A phenylalanine set in a loop between helices was the most distinctive residue of an otherwise largely helical site on the target, a DUF1844 domain-containing protein from an Acidobacteriota bacterium. Beside it lay a leucine and an isoleucine, with charged residues around them. The binder was an antibody Fv, numbered here sequentially along each chain. All structures and outcomes described below were computed, and none was measured in an experiment.

Target sequence: MSHPTWHELYNAALIEFDLAKLPERVEATCQAIHQHRVQKGHTLSAEERKELDDALRVLFTLMQRAA

Starting design: VH: EVQLLESGPELVRLGASVKVSCKASGYTFTSYAIYWVKQSHGKSLEWIGYIYPDDGYTSYNQKFKGKATLTVDKSSSTAFMHLNSLTSEDSAVYYCARIDYFSGGKYTNAYWGQGTSVTVSS VL: DIVMTQAAPSVPVTPGESVSISCRSSKSFEDIDALLFFYWFLQRPGQSPQLLIYRASKRASGVPDRFSGSGSGTAFTLRISKVEAEDVGVYYCMQSLQGPITFGGGTKLDVK

Predicted complex (target, then binder):
């Protein structure tokens, strides 16, 4: 029905212990983060920007776990 | 408000099966995994597995593969755990839970069902 | 599997005292981002577990500031200052750094 937010997709990635499935969840989250940045543009607050940057860093760490 | 309501206590015979339900409300059911946790008397909590309702994907603790099967019914926002071939070691309280690892600056919390007591008798 | 060890199965305490509960992980939480995967839960008698601490040190909604968490690497501590009678229960650490999710054995806070 409604599309998941980047927060919801991020939570799904954080729980994904199947290393074969994890890249799919990480990709979905990265795409949602990108779309969120595009939608907000320069109205993105410093706090929101930090949240998004932190999430991307954690997603990178998760992908290292899969390597 | 997020709530998880489990089915009532079960008294079952050795070798039988039981199905515990967990009805979710107050949030978008498909967007969050449902965890299942076992607590035997006098013992710690053991993770059984989770199910992600959006795609039905399941992940199990290897200890519970073959014992537990997790399913969902999206139309009723209900998760189910099926336990087969019950033994006395399966007597425990079983919880469903939603555990958030991140909540985007608002706050993180966890939401637990009230627990379902399963007692296996001979 | 990551083993979470709470060496003390119970800790007696008198209301108004402070107490620390320890948890040790068999695998190091190597950096600050790994701390995202460390939690403390409280289970009061007859109740379901409730979240106390997430990200090793952040209090969940509604948790009084007398509860604090700290630690890194393999060693984590939950501190409760000025213990109250309502703090009775079993405290569990939990990791989700690596599957399967595992809990510590629990530490019962025996409030006199």
């Amino acid at each position: 029905m409604s599309h998941p937010t980047w927060h919801e997709l991020y939570n799904a990635a954080l729980i994904e212990f199947d290393l074969a499935k994890l890249p799919e969840r990480v990709e979905a989250t990265c795409q949602a983060i990108h779309q969120h940045r595009v939608q907000k543009g320069h109205t993105l607050s410093a706090e929101e920007r930090k949240e998004l940057d932190d999430a991307l860093r954690v997603l990178f760490t998760l992908m290292q776990r899969a390597a | 408000e997020v709530q998880l309501l489990e089915s009532g206590p079960e008294l079952v015979r050795l070798g039988a099966s039981v199905k515990v339900s967990c009805k979710a409300s107050g949030y978008t059911f498909t967007s969050y995994a449902i965890y299942w946790v076992k607590q035997s008397h006098g013992k710690s909590l053991e993770w059984i597995g989770y199910i992600y309702p959006d795609d039905g994907y399941t992940s199990y603790n290897q200890k519970f593969k073959g014992k537990a099967t997790l399913t969902v019914d999206k139309s009723s926002s209900t998760a189910f755990m099926h336990l087969n071939s019950l033994t006395s070691e399966d007597s425990a309280v079983y919880y469903c839970a939603r555990i958030d690892y991140f909540s985007g600056g608002k706050y993180t919390n966890a939401y637990w069902g009230q627990g379902t007591s399963v007692t296996v008798s001979s | 599997d990551i083993v979470m060890t709470q060496a003390a199965p119970s800790v007696p305490v008198t209301p108004g005292e402070s107490v620390s509960i320890s948890c040790r992980s068999s695998k190091s939480f190597e950096d600050i981002d790994a701390l995202l995967f460390f939690y403390w839960f409280l289970q009061r008698p007859g109740q379901s577990p409730q979240l106390l601490i997430y990200r090793a040190s952040k209090r969940a909604s509604g948790v009084p500031d007398r509860f604090s968490g700290s630690g890194s690497g393999t060693a984590f501590t939950l501190r409760i200052s000025k213990v109250e009678a309502e703090d009775v229960g079993v405290y569990y650490c939990m990791q989700s750094l690596q599957g399967p999710i595992t809990f510590g054995g629990g530490t019962k806070l025996d409030v006199k």

The first mutant, heavy G104R/Y107Q, altered CDR-H3, where G104 only grazed target H7 and E51 and Y107 had no lasting contact. Its predicted binding was weaker than that of the starting design, which remained the incumbent, the best design so far. The complex could not be modelled reliably, so neither mutation could be singled out.

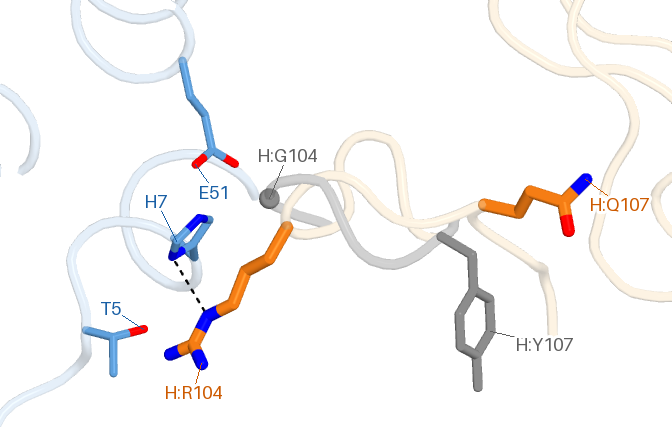
Heavy G104R/Y107Q near target T5, H7 and E51, with old side chains in gray, new ones in orange and target residues in blue. Only one of the repeated predictions is pictured each time, with dashes for its possible hydrogen bonds; the text follows the consensus of the predictions, so the two can differ.

Heavy Y57F was paired with light D33G. The CDR-H2 tyrosine lay against target E16, D18 and K21 and hydrogen-bonded to D18, while the CDR-L1 aspartate formed a salt bridge with target R57 and touched V58. The computed verdict was a loss. No dependable structure emerged, but both mutations removed a bonding polar group, and either removal may have been costly.

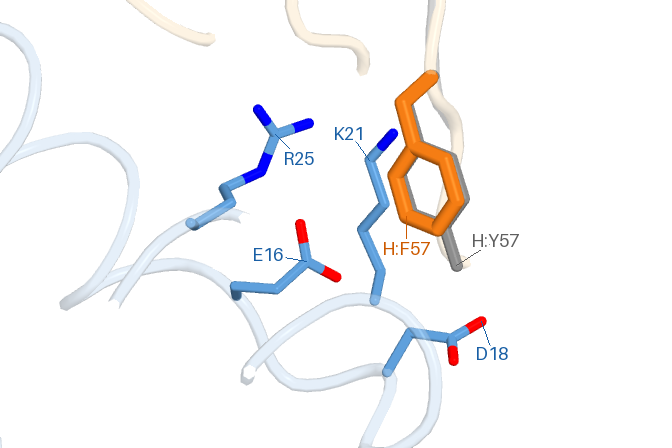
Heavy Y57F beside target E16, D18, K21 and R25.

Heavy G104I changed only the glycine that skimmed target H7 and E51. The model suggested that it hindered recognition. The new contacts were uncertain; a β-branched side chain may have restricted the backbone of the starting loop.

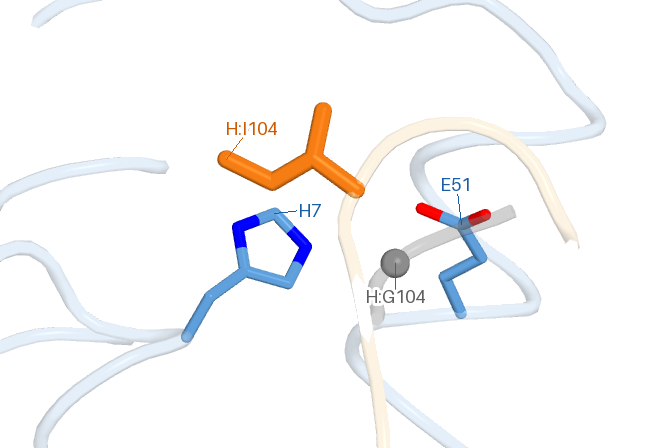
Heavy G104I beside target H7 and E51.

Heavy Y50V replaced a CDR-H2 tyrosine that rested on target I15 and F17 and hydrogen-bonded to E16 and the I15 backbone. It was predicted to make a looser binder than the incumbent. Its placement was unresolved, but valine has neither the reach of the ring nor its hydroxyl, which plausibly explained the loss.

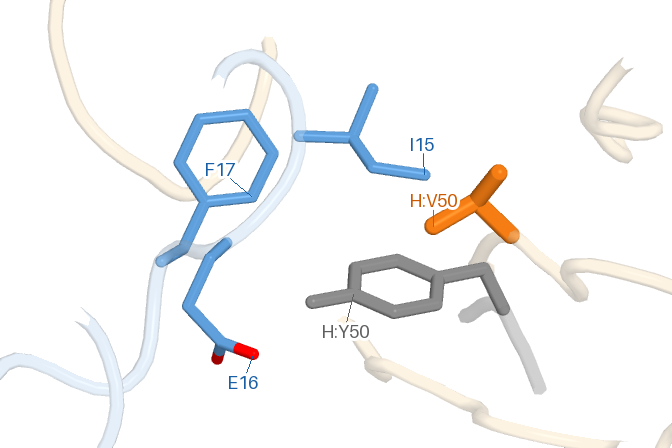
Heavy Y50V with target I15, E16 and F17.

Light S96N concerned a CDR-L3 serine in marginal contact with target F17. This mutation tended to worsen modelled binding. No trustworthy arrangement was obtained, and so faint an original contact did not explain the result.

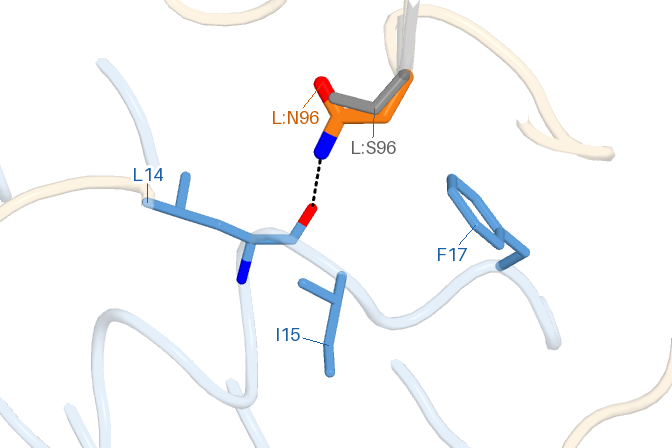
Light S96N near target L14, I15 and F17.

Heavy F102Y/Y107Q returned to CDR-H3. F102 nestled among target W6, H7, Y10 and E51, its backbone hydrogen-bonded to N11, whereas Y107 had no steady partner. Predicted binding was stronger, and this mutant became the incumbent. Y102 kept the contacts of the phenylalanine and added a hydrogen bond to E51, while Q107 remained unengaged. A hydroxyl meeting a carboxylate was the likelier source of the gain, although the mutations were not separated.

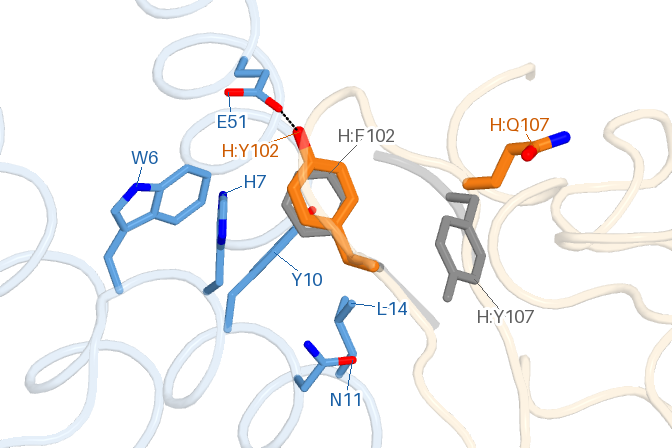
Heavy F102Y/Y107Q with target W6, H7, Y10, N11 and E51.

On this background, heavy G104R was combined with light I32V. The glycine lay just within reach of target H7 and E51, and the CDR-L1 isoleucine made no persistent contact. The predicted effect was neutral, and the incumbent stayed. R104 leaned on H7, apparently to little net benefit, and V32 found no partner.

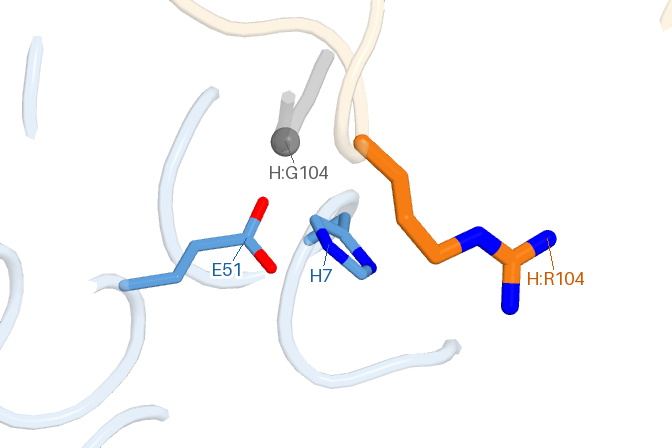
Heavy G104R beside target H7 and E51.

Heavy Y52T/G104N altered the same peripheral glycine together with a CDR-H2 tyrosine that had lain against target A12 and R25 in the starting complex. Modelling suggested that the pair impaired recognition. Without a credible structure, a poor fit of threonine could not be distinguished from a disturbance of CDR-H3 by asparagine.

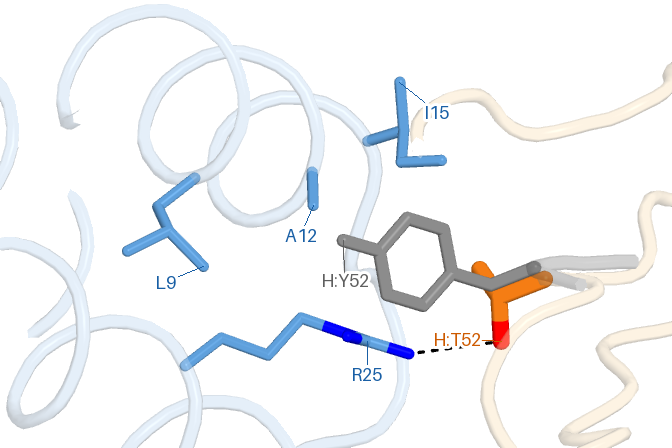
Heavy Y52T among target L9, A12, I15 and R25.

Heavy D54N/G104R removed a CDR-H2 charge with no stable target partner and again replaced the glycine near target H7 and E51. The binder was expected to be neither tighter nor looser, and neither mutation was kept. R104 again met H7 and N54 stayed free, suggesting that these changes mattered little in this background.

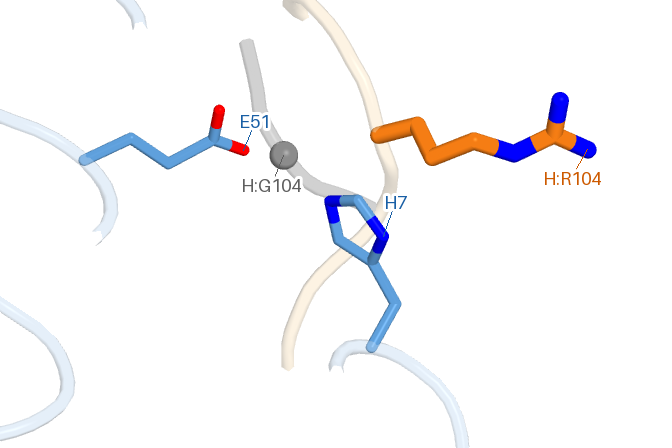
Heavy G104R with target H7 and E51.

Heavy Y32R came with light G99R. The CDR-H1 tyrosine rested on target E8, and the CDR-L3 glycine brushed F17. Together they tended to leave computed binding unchanged, so the incumbent stood. Heavy R32 now touched target N11, and light R99 lay against F17. Heavy S31 lost its hydrogen bond to E8, and the bond to E16 passed from heavy Y50 to Y57. Gains and losses may have cancelled.

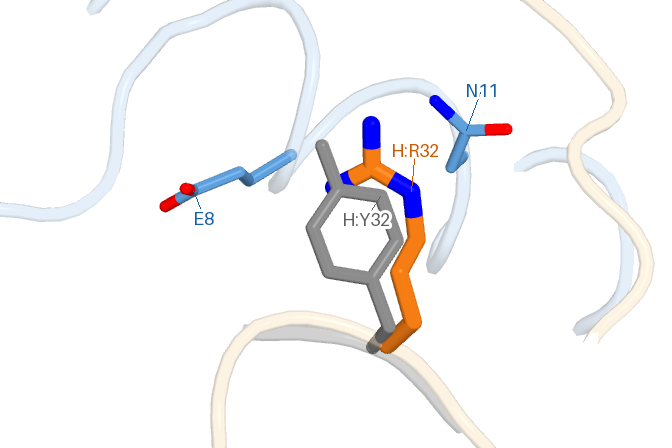
Heavy Y32R beside target E8 and N11.

Heavy Y50I/Y57W exchanged the tyrosines facing the target loop. Y50 touched target I15 and hydrogen-bonded to its backbone and to E16; Y57 covered E16, D18 and K21 and bonded to D18. The modelled association was weaker than in the incumbent. I50 still touched I15, and W57 reached E16 and K21, but their hydrogen bonds were gone. Nonpolar contact seemed a poor substitute for hydroxyls along this acidic stretch.

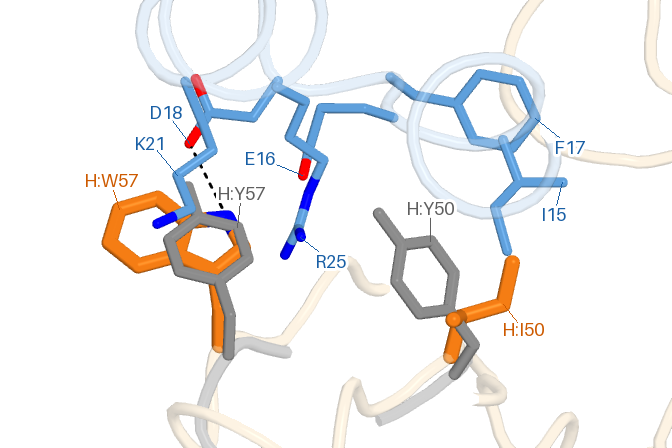
Heavy Y50I/Y57W with target I15, E16, F17, D18 and K21.

Heavy Y102F, joined by light F29H, reverted the tyrosine that sat among target W6, H7 and Y10 and bonded to E51; light F29 had no regular target contact. The prediction was a loss. F102 kept the ring contacts and the backbone bond to N11 but lacked the E51 hydrogen bond, again suggesting a role for the hydroxyl. However, light D33 also parted from target R57 and V58, so H29 may have contributed by unsettling CDR-L1.

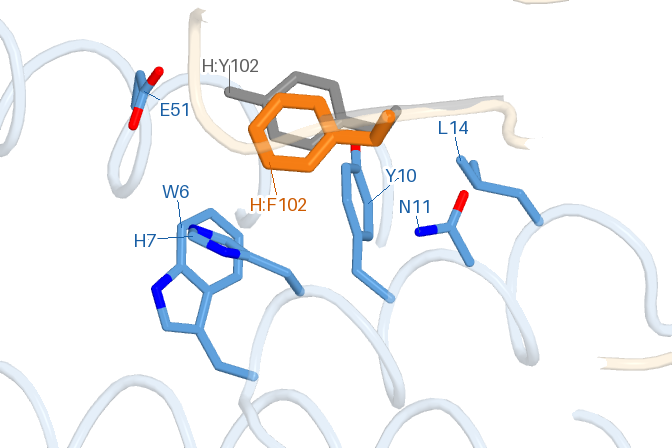
Heavy Y102F among target W6, H7, Y10, N11 and E51.

Heavy Y101W enlarged a CDR-H3 residue that lay across target L14 and I15 and hydrogen-bonded through its backbone to N11. The model indicated greatly enhanced recognition, and the mutant became the incumbent. W101 retained N11 and I15 but left L14. The hydrogen bond to target E16 moved from heavy Y50 to Y57, heavy Y52 lost contact with target R25, and heavy D55 lost its salt bridge to target K21. These contacts did not explain so large a gain, though the interface may have settled differently as a whole.

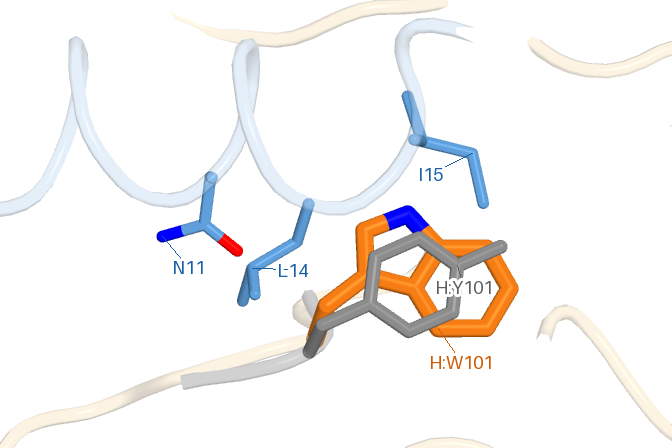
Heavy Y101W beside target N11, L14 and I15.

Light G99F placed a ring on the glycine at the fringe of target F17. It was predicted to make a far looser binder, and no reliable complex was found. Arginine had been tolerated here in an earlier background, so the difficulty may have been a rigid ring unable to bend away from the target loop.

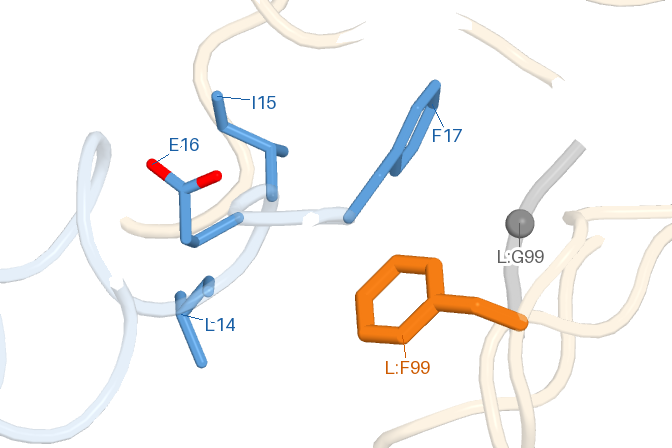
Light G99F near target L14, I15, E16 and F17.

Heavy Y52L/W101S replaced aromatic residues with smaller ones. In the incumbent, Y52 touched target A12 and hydrogen-bonded to its backbone, while W101 met I15 and held its backbone bond to N11. The pair improved computed binding by a wide margin and was carried forward. L52 only grazed A12, I15 and R25, S101 touched L14 without bonding to N11, and heavy Y50 regained contact with target F17. Smaller side chains may have let the surfaces seat better, but the contacts gave no full explanation, and neither mutation could be credited alone.

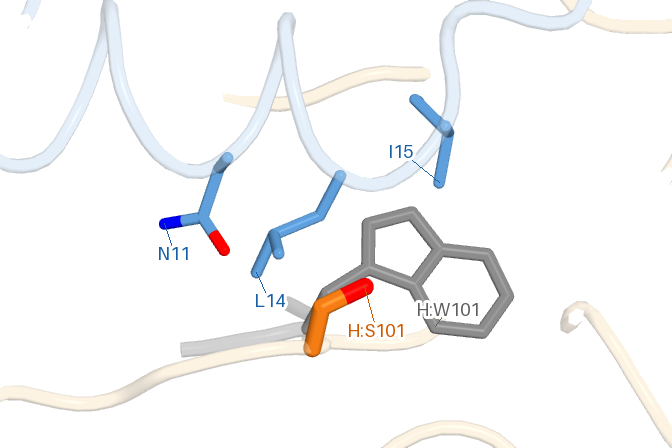
Heavy W101S beside target N11, L14 and I15.

This mutant was the best design overall, with a confidently modelled interface and far better predicted binding than the start. It carried heavy Y52L/Y101S/F102Y/Y107Q and an unchanged light chain.

Final design: VH: EVQLLESGPELVRLGASVKVSCKASGYTFTSYAIYWVKQSHGKSLEWIGYILPDDGYTSYNQKFKGKATLTVDKSSSTAFMHLNSLTSEDSAVYYCARIDSYSGGKQTNAYWGQGTSVTVSS VL: DIVMTQAAPSVPVTPGESVSISCRSSKSFEDIDALLFFYWFLQRPGQSPQLLIYRASKRASGVPDRFSGSGSGTAFTLRISKVEAEDVGVYYCMQSLQGPITFGGGTKLDVK

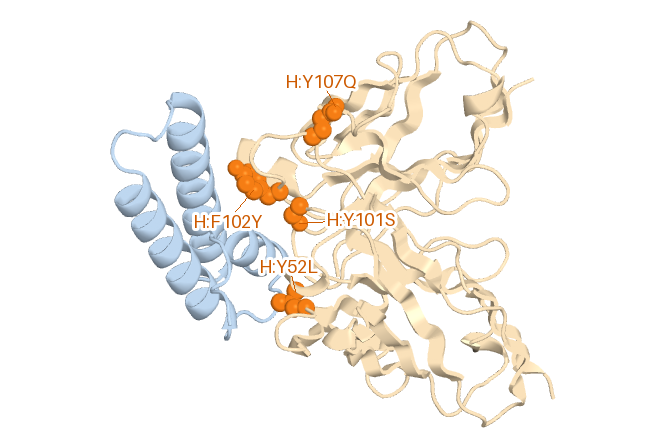
The final complex, with the target in pale blue, the binder in pale orange and side chains that differ from the start as orange spheres.

Taken together, the predictions favored tyrosines where a ring could pack and a hydroxyl could bond: heavy Y102 among target W6, H7, Y10 and E51, heavy Y50 at I15 and F17, and heavy Y57 along E16 and K21. The preferred design covered the target's hydrophobic patch with nonpolar side chains, heavy W47 and light I101 on F17 and light L36 and F37 on L14, although these were never varied. At the rim it retained a small polar residue, heavy S31, for target E8 and an acidic one, light D33, for R57.

Bulk was not consistently rewarded. At heavy 101, the predictions preferred tryptophan to tyrosine, yet serine did better still when accompanied by leucine at heavy 52. They disfavored aliphatic replacements for heavy Y50, asparagine at light 96 and especially phenylalanine at light 99, and no mutant that replaced heavy G104 improved on its incumbent. Where light S96, light G99 and heavy G104 skirted the target, the predictions favored leaving the small residues in place.